Mutating a nanobody against a small secreted protein

The target is a small secreted protein from Methylocucumis oryzae, or possibly one domain of it. The site is a mostly helical surface where acidic side chains lie among uncharged polar and hydrophobic ones. All structures and binding effects described here are computed, and none is measured.

Target sequence: MTMKSLFAFLTLLFSINFAYAVGEPMNENFTDLINAATQSVELGKQGNSEGFLTSVDAALDVVKEQKMKGDSPKLQRVSTKLKNAKKLGKEGKLSEATVAVEEALAVIK

Starting nanobody: QVQLVESGGGSVQAGGSLRLSCAASGSTFSVYSIGWYRQAPGKQRELVAAISSNGRTKYADFVKGRFTISRDNAKNTVYLQMNSLKPEDTAVYYCKASLGPIDLDGLLFDYWGQGTQVTVSS

Numbering runs sequentially along each chain, not by an antibody scheme. The nanobody initially engages the target through two binding loops, CDR1 and CDR3. Each variant is compared with its parent, the best design so far.

The first variant changes binder tyrosine 32 to glycine and proline 101 to glutamate. Tyr32, in CDR1, hydrogen-bonds to target Asp32, while Pro101, in CDR3, rests against target Leu43, Gly51 and Thr54. It scores far below the parent and yields no reliable bound structure. Losing the tyrosine or adding negative charge near an acidic surface could each be responsible.

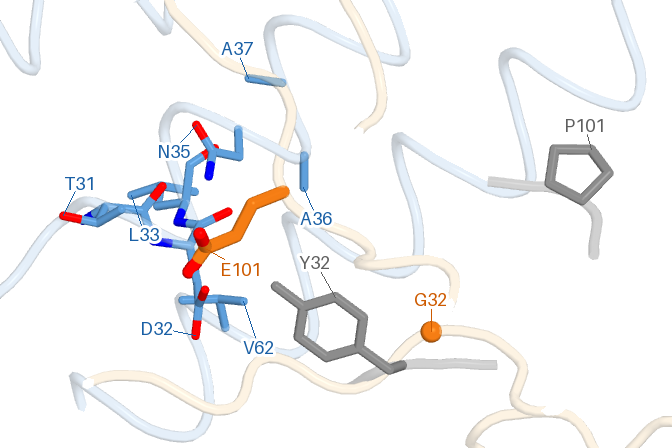
Glycine 32 and glutamate 101 overlaid on the parent's pose near target Asp32 and Asn35, with old side chains gray, new ones orange and target residues blue. In every panel, a dashed line is a polar contact in that particular model; the description keeps to bonds found in a majority of the models.

Binder leucine 107, a CDR3 residue lying against target Gln39, is mutated to aspartate. Predicted affinity is much lower. The model cannot place this binder with confidence, but a short, charged side chain is probably a poor substitute for nonpolar packing.

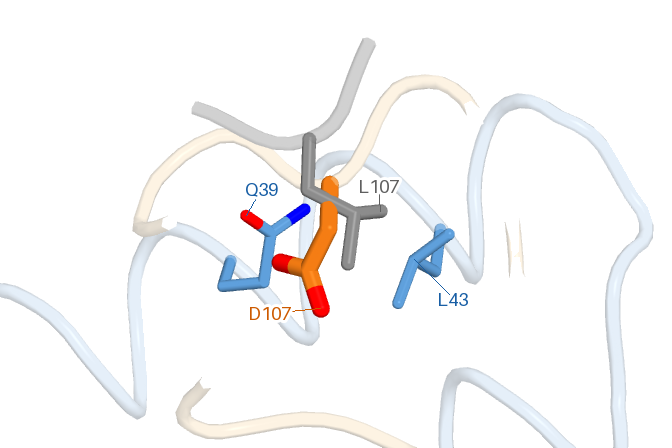
Leucine 107 to aspartate, overlaid on the parent's pose beside target Gln39 and Leu43.

Nearby, binder phenylalanine 109, which contacts target Asn35 and Thr38, becomes tryptophan. The variant scores below the parent. Its placement is uncertain, so crowding by the larger ring is only a guess.

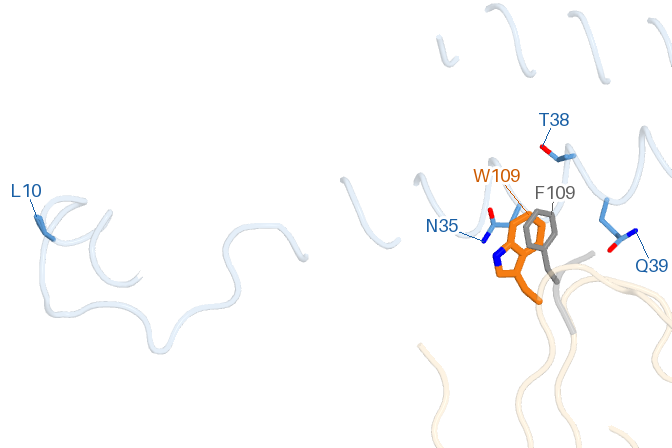
Phenylalanine 109 to tryptophan, with target Asn35, Thr38 and Gln39.

In CDR1, serine 27 to leucine replaces a hydrogen-bond partner of target Asp32. Predicted affinity is essentially unchanged. Leu27 only grazes that aspartate, but binder Thr28 now hydrogen-bonds to it and Tyr32 packs against it, which may compensate. The parent is kept.

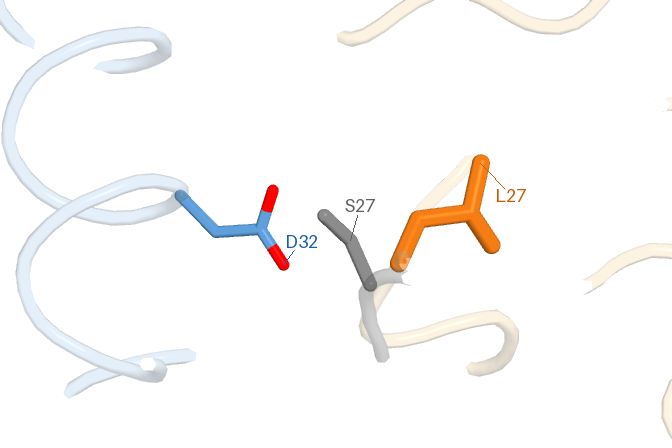
Serine 27 to leucine, beside target Asp32.

Binder leucine 108 meets target Gln39 through both packing and a backbone hydrogen bond. Mutating it to phenylalanine gives a variant that scores far below the parent. No dependable pose emerges; perhaps the rigid ring fits poorly in this part of CDR3.

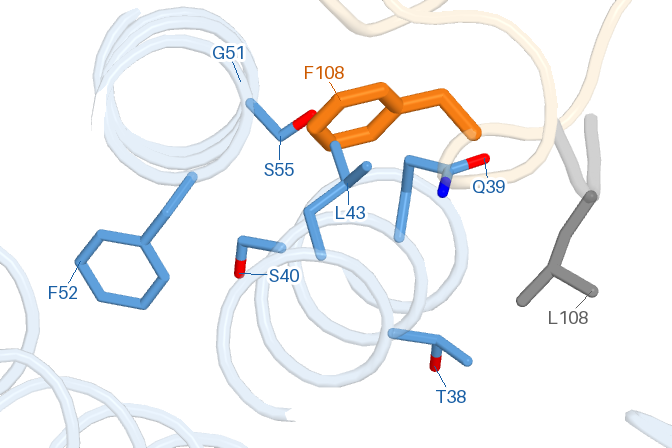
Leucine 108 to phenylalanine, overlaid on the parent's pose near target Gln39 and Leu43.

The next variant pairs serine 30 to isoleucine in CDR1 with serine 53 to arginine in CDR2. Ser30 hydrogen-bonds to target Glu65, and Ser53 scarcely reaches target Asp61. Predicted affinity is higher, and this becomes the parent. Ile30 packs against Glu65. Arg53 forms a salt bridge with Asp61, lies along target Asp57 and Ala58, and hydrogen-bonds to the backbone of target Thr54. A long, positive side chain plausibly suits this acidic patch, although neither mutation is tested alone.

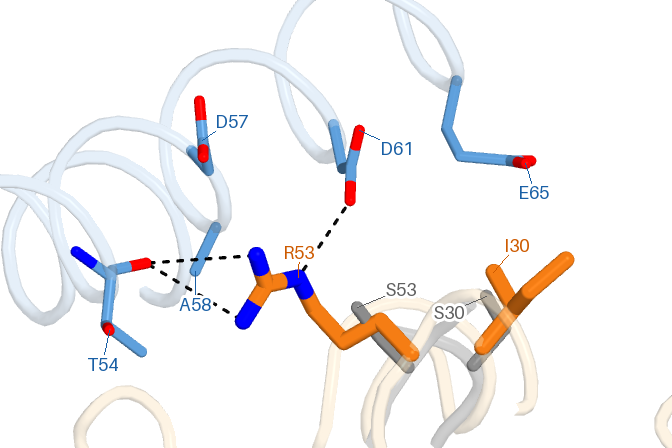
Serine 30 to isoleucine and serine 53 to arginine, with target Asp57, Asp61 and Glu65.

Valine 31, a CDR1 residue touching target Asp61 and Val62, is shortened to alanine. This scores above the parent and is carried forward. Ala31 sits against target Ala58, while binder Thr28 gains packing with target Asp32 and Val62 and a hydrogen bond to that aspartate. Binder Ser27 loses its bond to Asp32, and Arg53 its bond to Thr54. The smaller side chain may let CDR1 settle more comfortably.

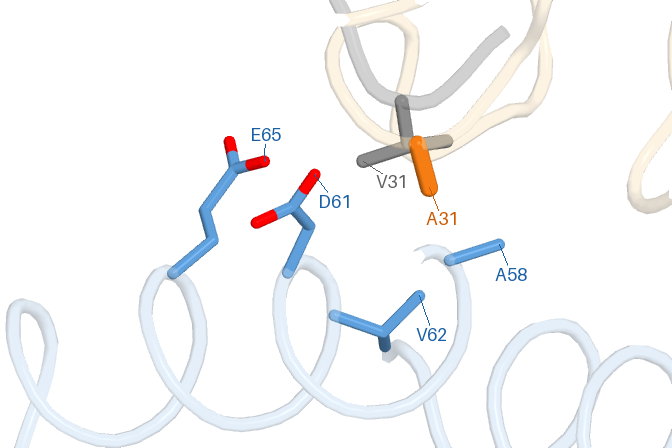
Valine 31 to alanine, with target Ala58, Asp61 and Val62.

Back in CDR3, leucine 107 to isoleucine is combined with phenylalanine 109 to tryptophan. Both old residues touch target Gln39, and Phe109 also reaches Asn35 and Thr38. Predicted affinity is far lower. Ile107 keeps its Gln39 contact but Trp109 does not, and packing is lost between binder Thr28 and target Asp32 and between binder Leu108 and target Glu42. The pair may shift how the binder sits.

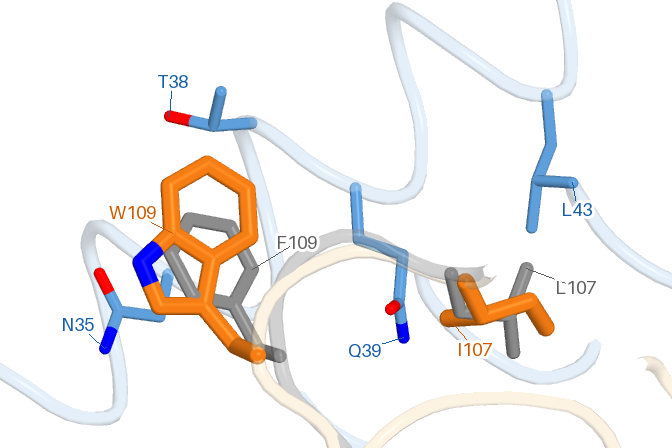
Leucine 107 to isoleucine and phenylalanine 109 to tryptophan, with target Asn35, Thr38, Gln39 and Leu43.

Phenylalanine 109 to tryptophan is then made alone, facing the same three target residues. It scores below the parent. Trp109 keeps all three contacts and adds a hydrogen bond to target Asn35, but binder Leu108 again loses target Glu42. The cost to a neighbor may outweigh the new bond.

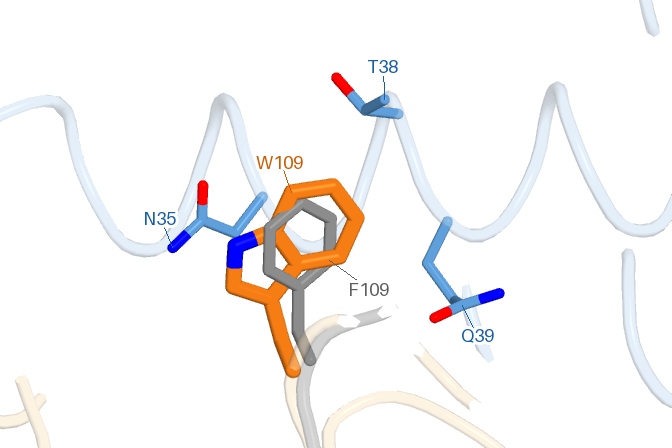
Phenylalanine 109 to tryptophan, beside target Asn35, Thr38 and Gln39.

Another variant joins phenylalanine 109 to tryptophan with leucine 108 to tyrosine. In the parent, Leu108 packs against target Glu42 and bonds through its backbone to target Gln39. The result scores far below the parent. Trp109 makes the same contacts as it does alone, whereas Tyr108 merely brushes Gln39, suggesting that the tyrosine adds the extra penalty.

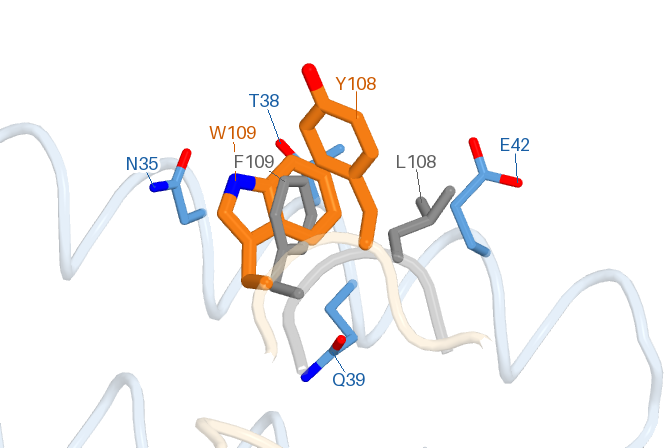
Leucine 108 to tyrosine and phenylalanine 109 to tryptophan, with target Asn35, Gln39 and Glu42.

Leucine 108 to tyrosine by itself replaces that same partner of target Gln39 and Glu42. Predicted affinity is again much lower. Tyr108 touches Glu42, but the backbone hydrogen bond is gone. Together with the phenylalanine result, this suggests that an aromatic ring here keeps the loop from seating properly.

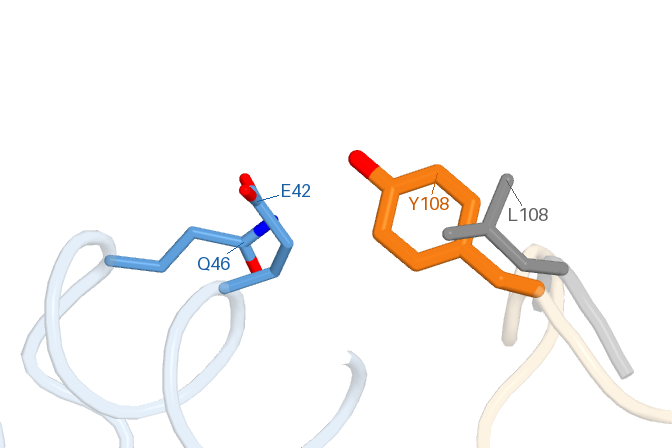
Leucine 108 to tyrosine near target Glu42 and Gln46, with the parent overlaid on the variant's pose.

Next, binder serine 27 to isoleucine accompanies phenylalanine 109 to tryptophan. Ser27 now only skims target Asp32, while Phe109 contacts target Asn35, Thr38 and Gln39. The variant scores about level with the parent, which is retained. Both new residues keep the old contacts, and binder Leu108 loses target Glu42. Ile27 seems to offset the tryptophan's cost, though the contacts do not show how.

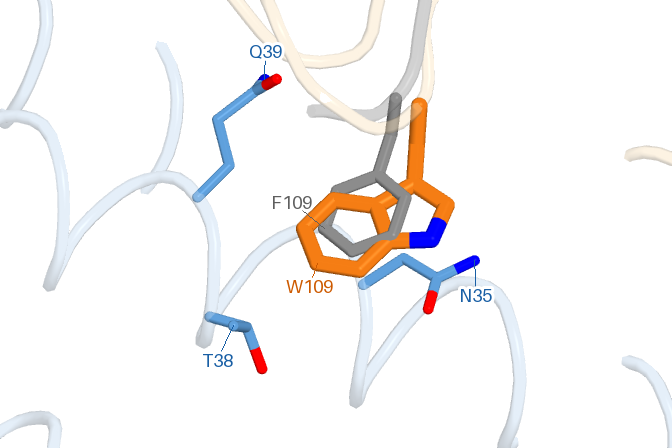
Phenylalanine 109 to tryptophan, facing target Asn35, Thr38 and Gln39.

Serine 27 to isoleucine, at the fringe of target Asp32, is also paired with proline 101 to alanine, replacing a ring that rests on target Gly51 and Thr54. Predicted affinity is higher, and both mutations are kept. Neither new residue makes much contact. Binder Leu99 switches its backbone hydrogen bond from target Ser55 to Gln39, and binder Leu104 reaches Gly51, while Leu107 and Phe109 lose packing with target Gln39 and Thr38, respectively. Removing the proline may free CDR3 to rearrange, but that mutation is never tested alone.

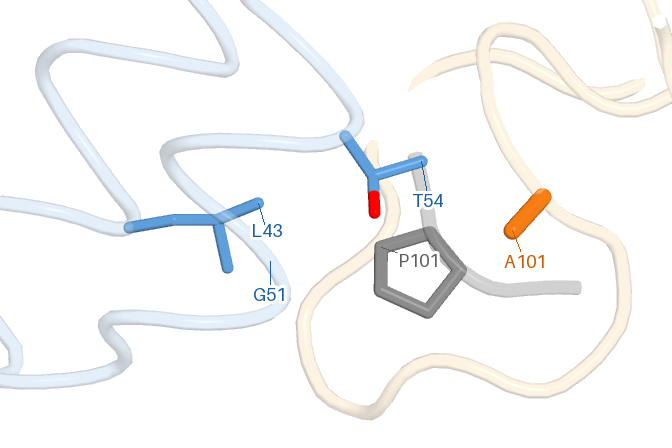
Proline 101 to alanine, with target Leu43, Gly51 and Thr54.

Three CDR3 mutations now come together: leucine 107 to isoleucine, phenylalanine 109 to tryptophan and aspartate 110 to tyrosine. Leu107 grazes target Gln39, Phe109 contacts target Asn35 and Gln39, and Asp110 has no consistent target partner. This variant scores above the parent and replaces it. Ile107 packs against Gln39, Trp109 adds target Thr38, and binder Ala101 settles onto target Thr54. Tyr110 makes no steady contact. The first two mutations scored far below an earlier parent, so the difference may lie in the rearranged loop or in removing a negative charge near an acidic target.

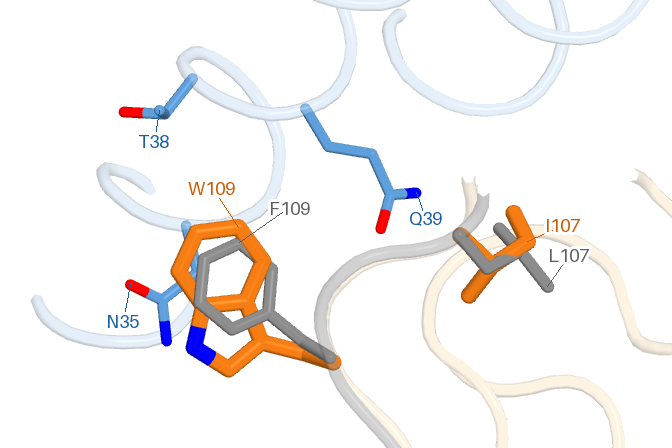
Leucine 107 to isoleucine and phenylalanine 109 to tryptophan, beside target Asn35, Thr38 and Gln39.

In the same loop, alanine 101 to proline is combined with isoleucine 107 to asparagine and leucine 108 to glutamate. Ala101 touches target Thr54, the other two contact target Gln39, and Leu108 also meets target Glu42. Predicted affinity is far lower. Pro101 keeps the Thr54 contact, but Asn107 hardly reaches Gln39, and Glu108 loses the backbone bond and sits close to Glu42. Charge repulsion and lost packing are likely contributors, though their shares cannot be separated.

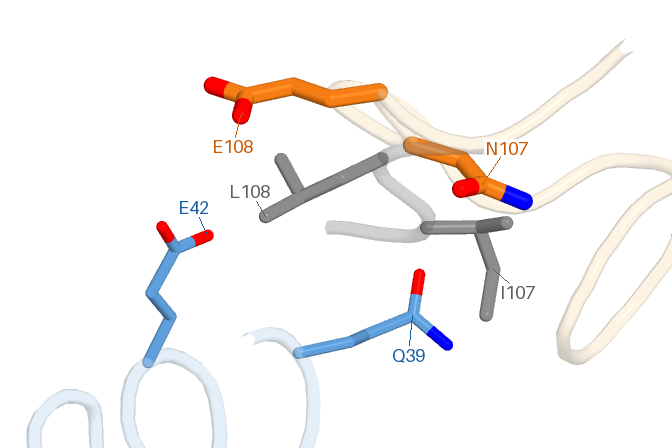
Isoleucine 107 to asparagine and leucine 108 to glutamate, with target Gln39 and Glu42.

Glycine 100, a CDR3 residue in faint contact with target Thr54 and Ala58, is mutated to asparagine. It scores below the parent. Asn100 packs against Thr54 and hydrogen-bonds to target Ser55 and the backbone of Gly51. However, binder Ala101 loses Thr54, Leu104 trades target Glu50 for Leu43, and Asp105 loses its backbone bond to target Asn48. Making room for a side chain probably displaces the rest of the loop.

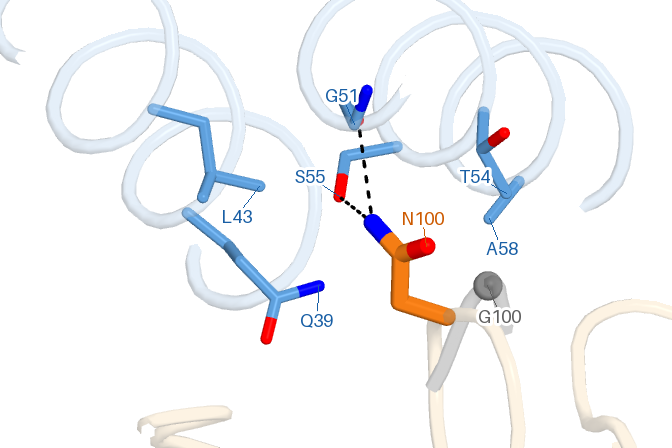
Glycine 100 to asparagine, with target Gly51, Thr54 and Ser55.

The best design overall carries Ile27, Ile30, Ala31, Arg53, Ala101, Ile107, Trp109 and Tyr110. It scores far above the starting nanobody, and its interface is predicted with confidence.

Final sequence: QVQLVESGGGSVQAGGSLRLSCAASGITFIAYSIGWYRQAPGKQRELVAAISRNGRTKYADFVKGRFTISRDNAKNTVYLQMNSLKPEDTAVYYCKASLGAIDLDGILWYYWGQGTQVTVSS

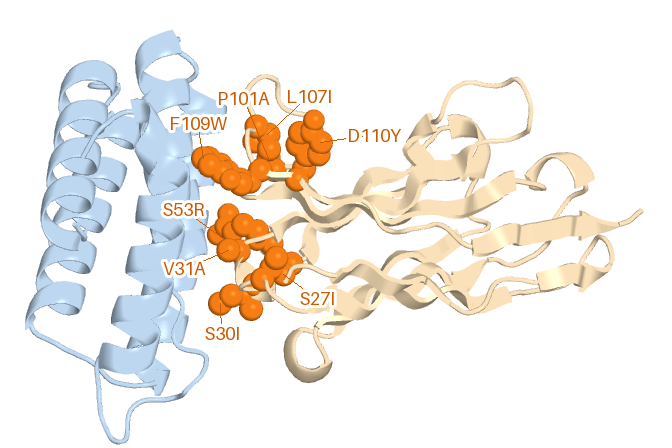
The final complex, with the target pale blue, the binder pale orange and side chains that differ from the start as orange spheres.

The predictions favor a binder that uses all three loops. In CDR1, Thr28 and Tyr32 offer hydrogen bonds to target Asp32, and a small residue at 31 fits against target Ala58. In CDR2, positive Arg53 pairs with target Asp61, which binder Ile30 also touches. CDR3 lays hydrophobic side chains at 99, 107, 108 and 109 along the target helix from Asn35 to Glu42, with backbone bonds from 99 and 108 to Gln39. Binder Leu104 and Asp105 extend the interface to target Asn48, Glu50 and Gly51, and small residues at 100 and 101 appear to support this arrangement.

The predictions disfavor aromatic rings at binder position 108, acidic residues at 107 and probably 108, and asparagine at 100. Tryptophan at 109 is favored only in combination with other mutations, and a new hydrogen bond need not raise predicted affinity when neighboring contacts are lost.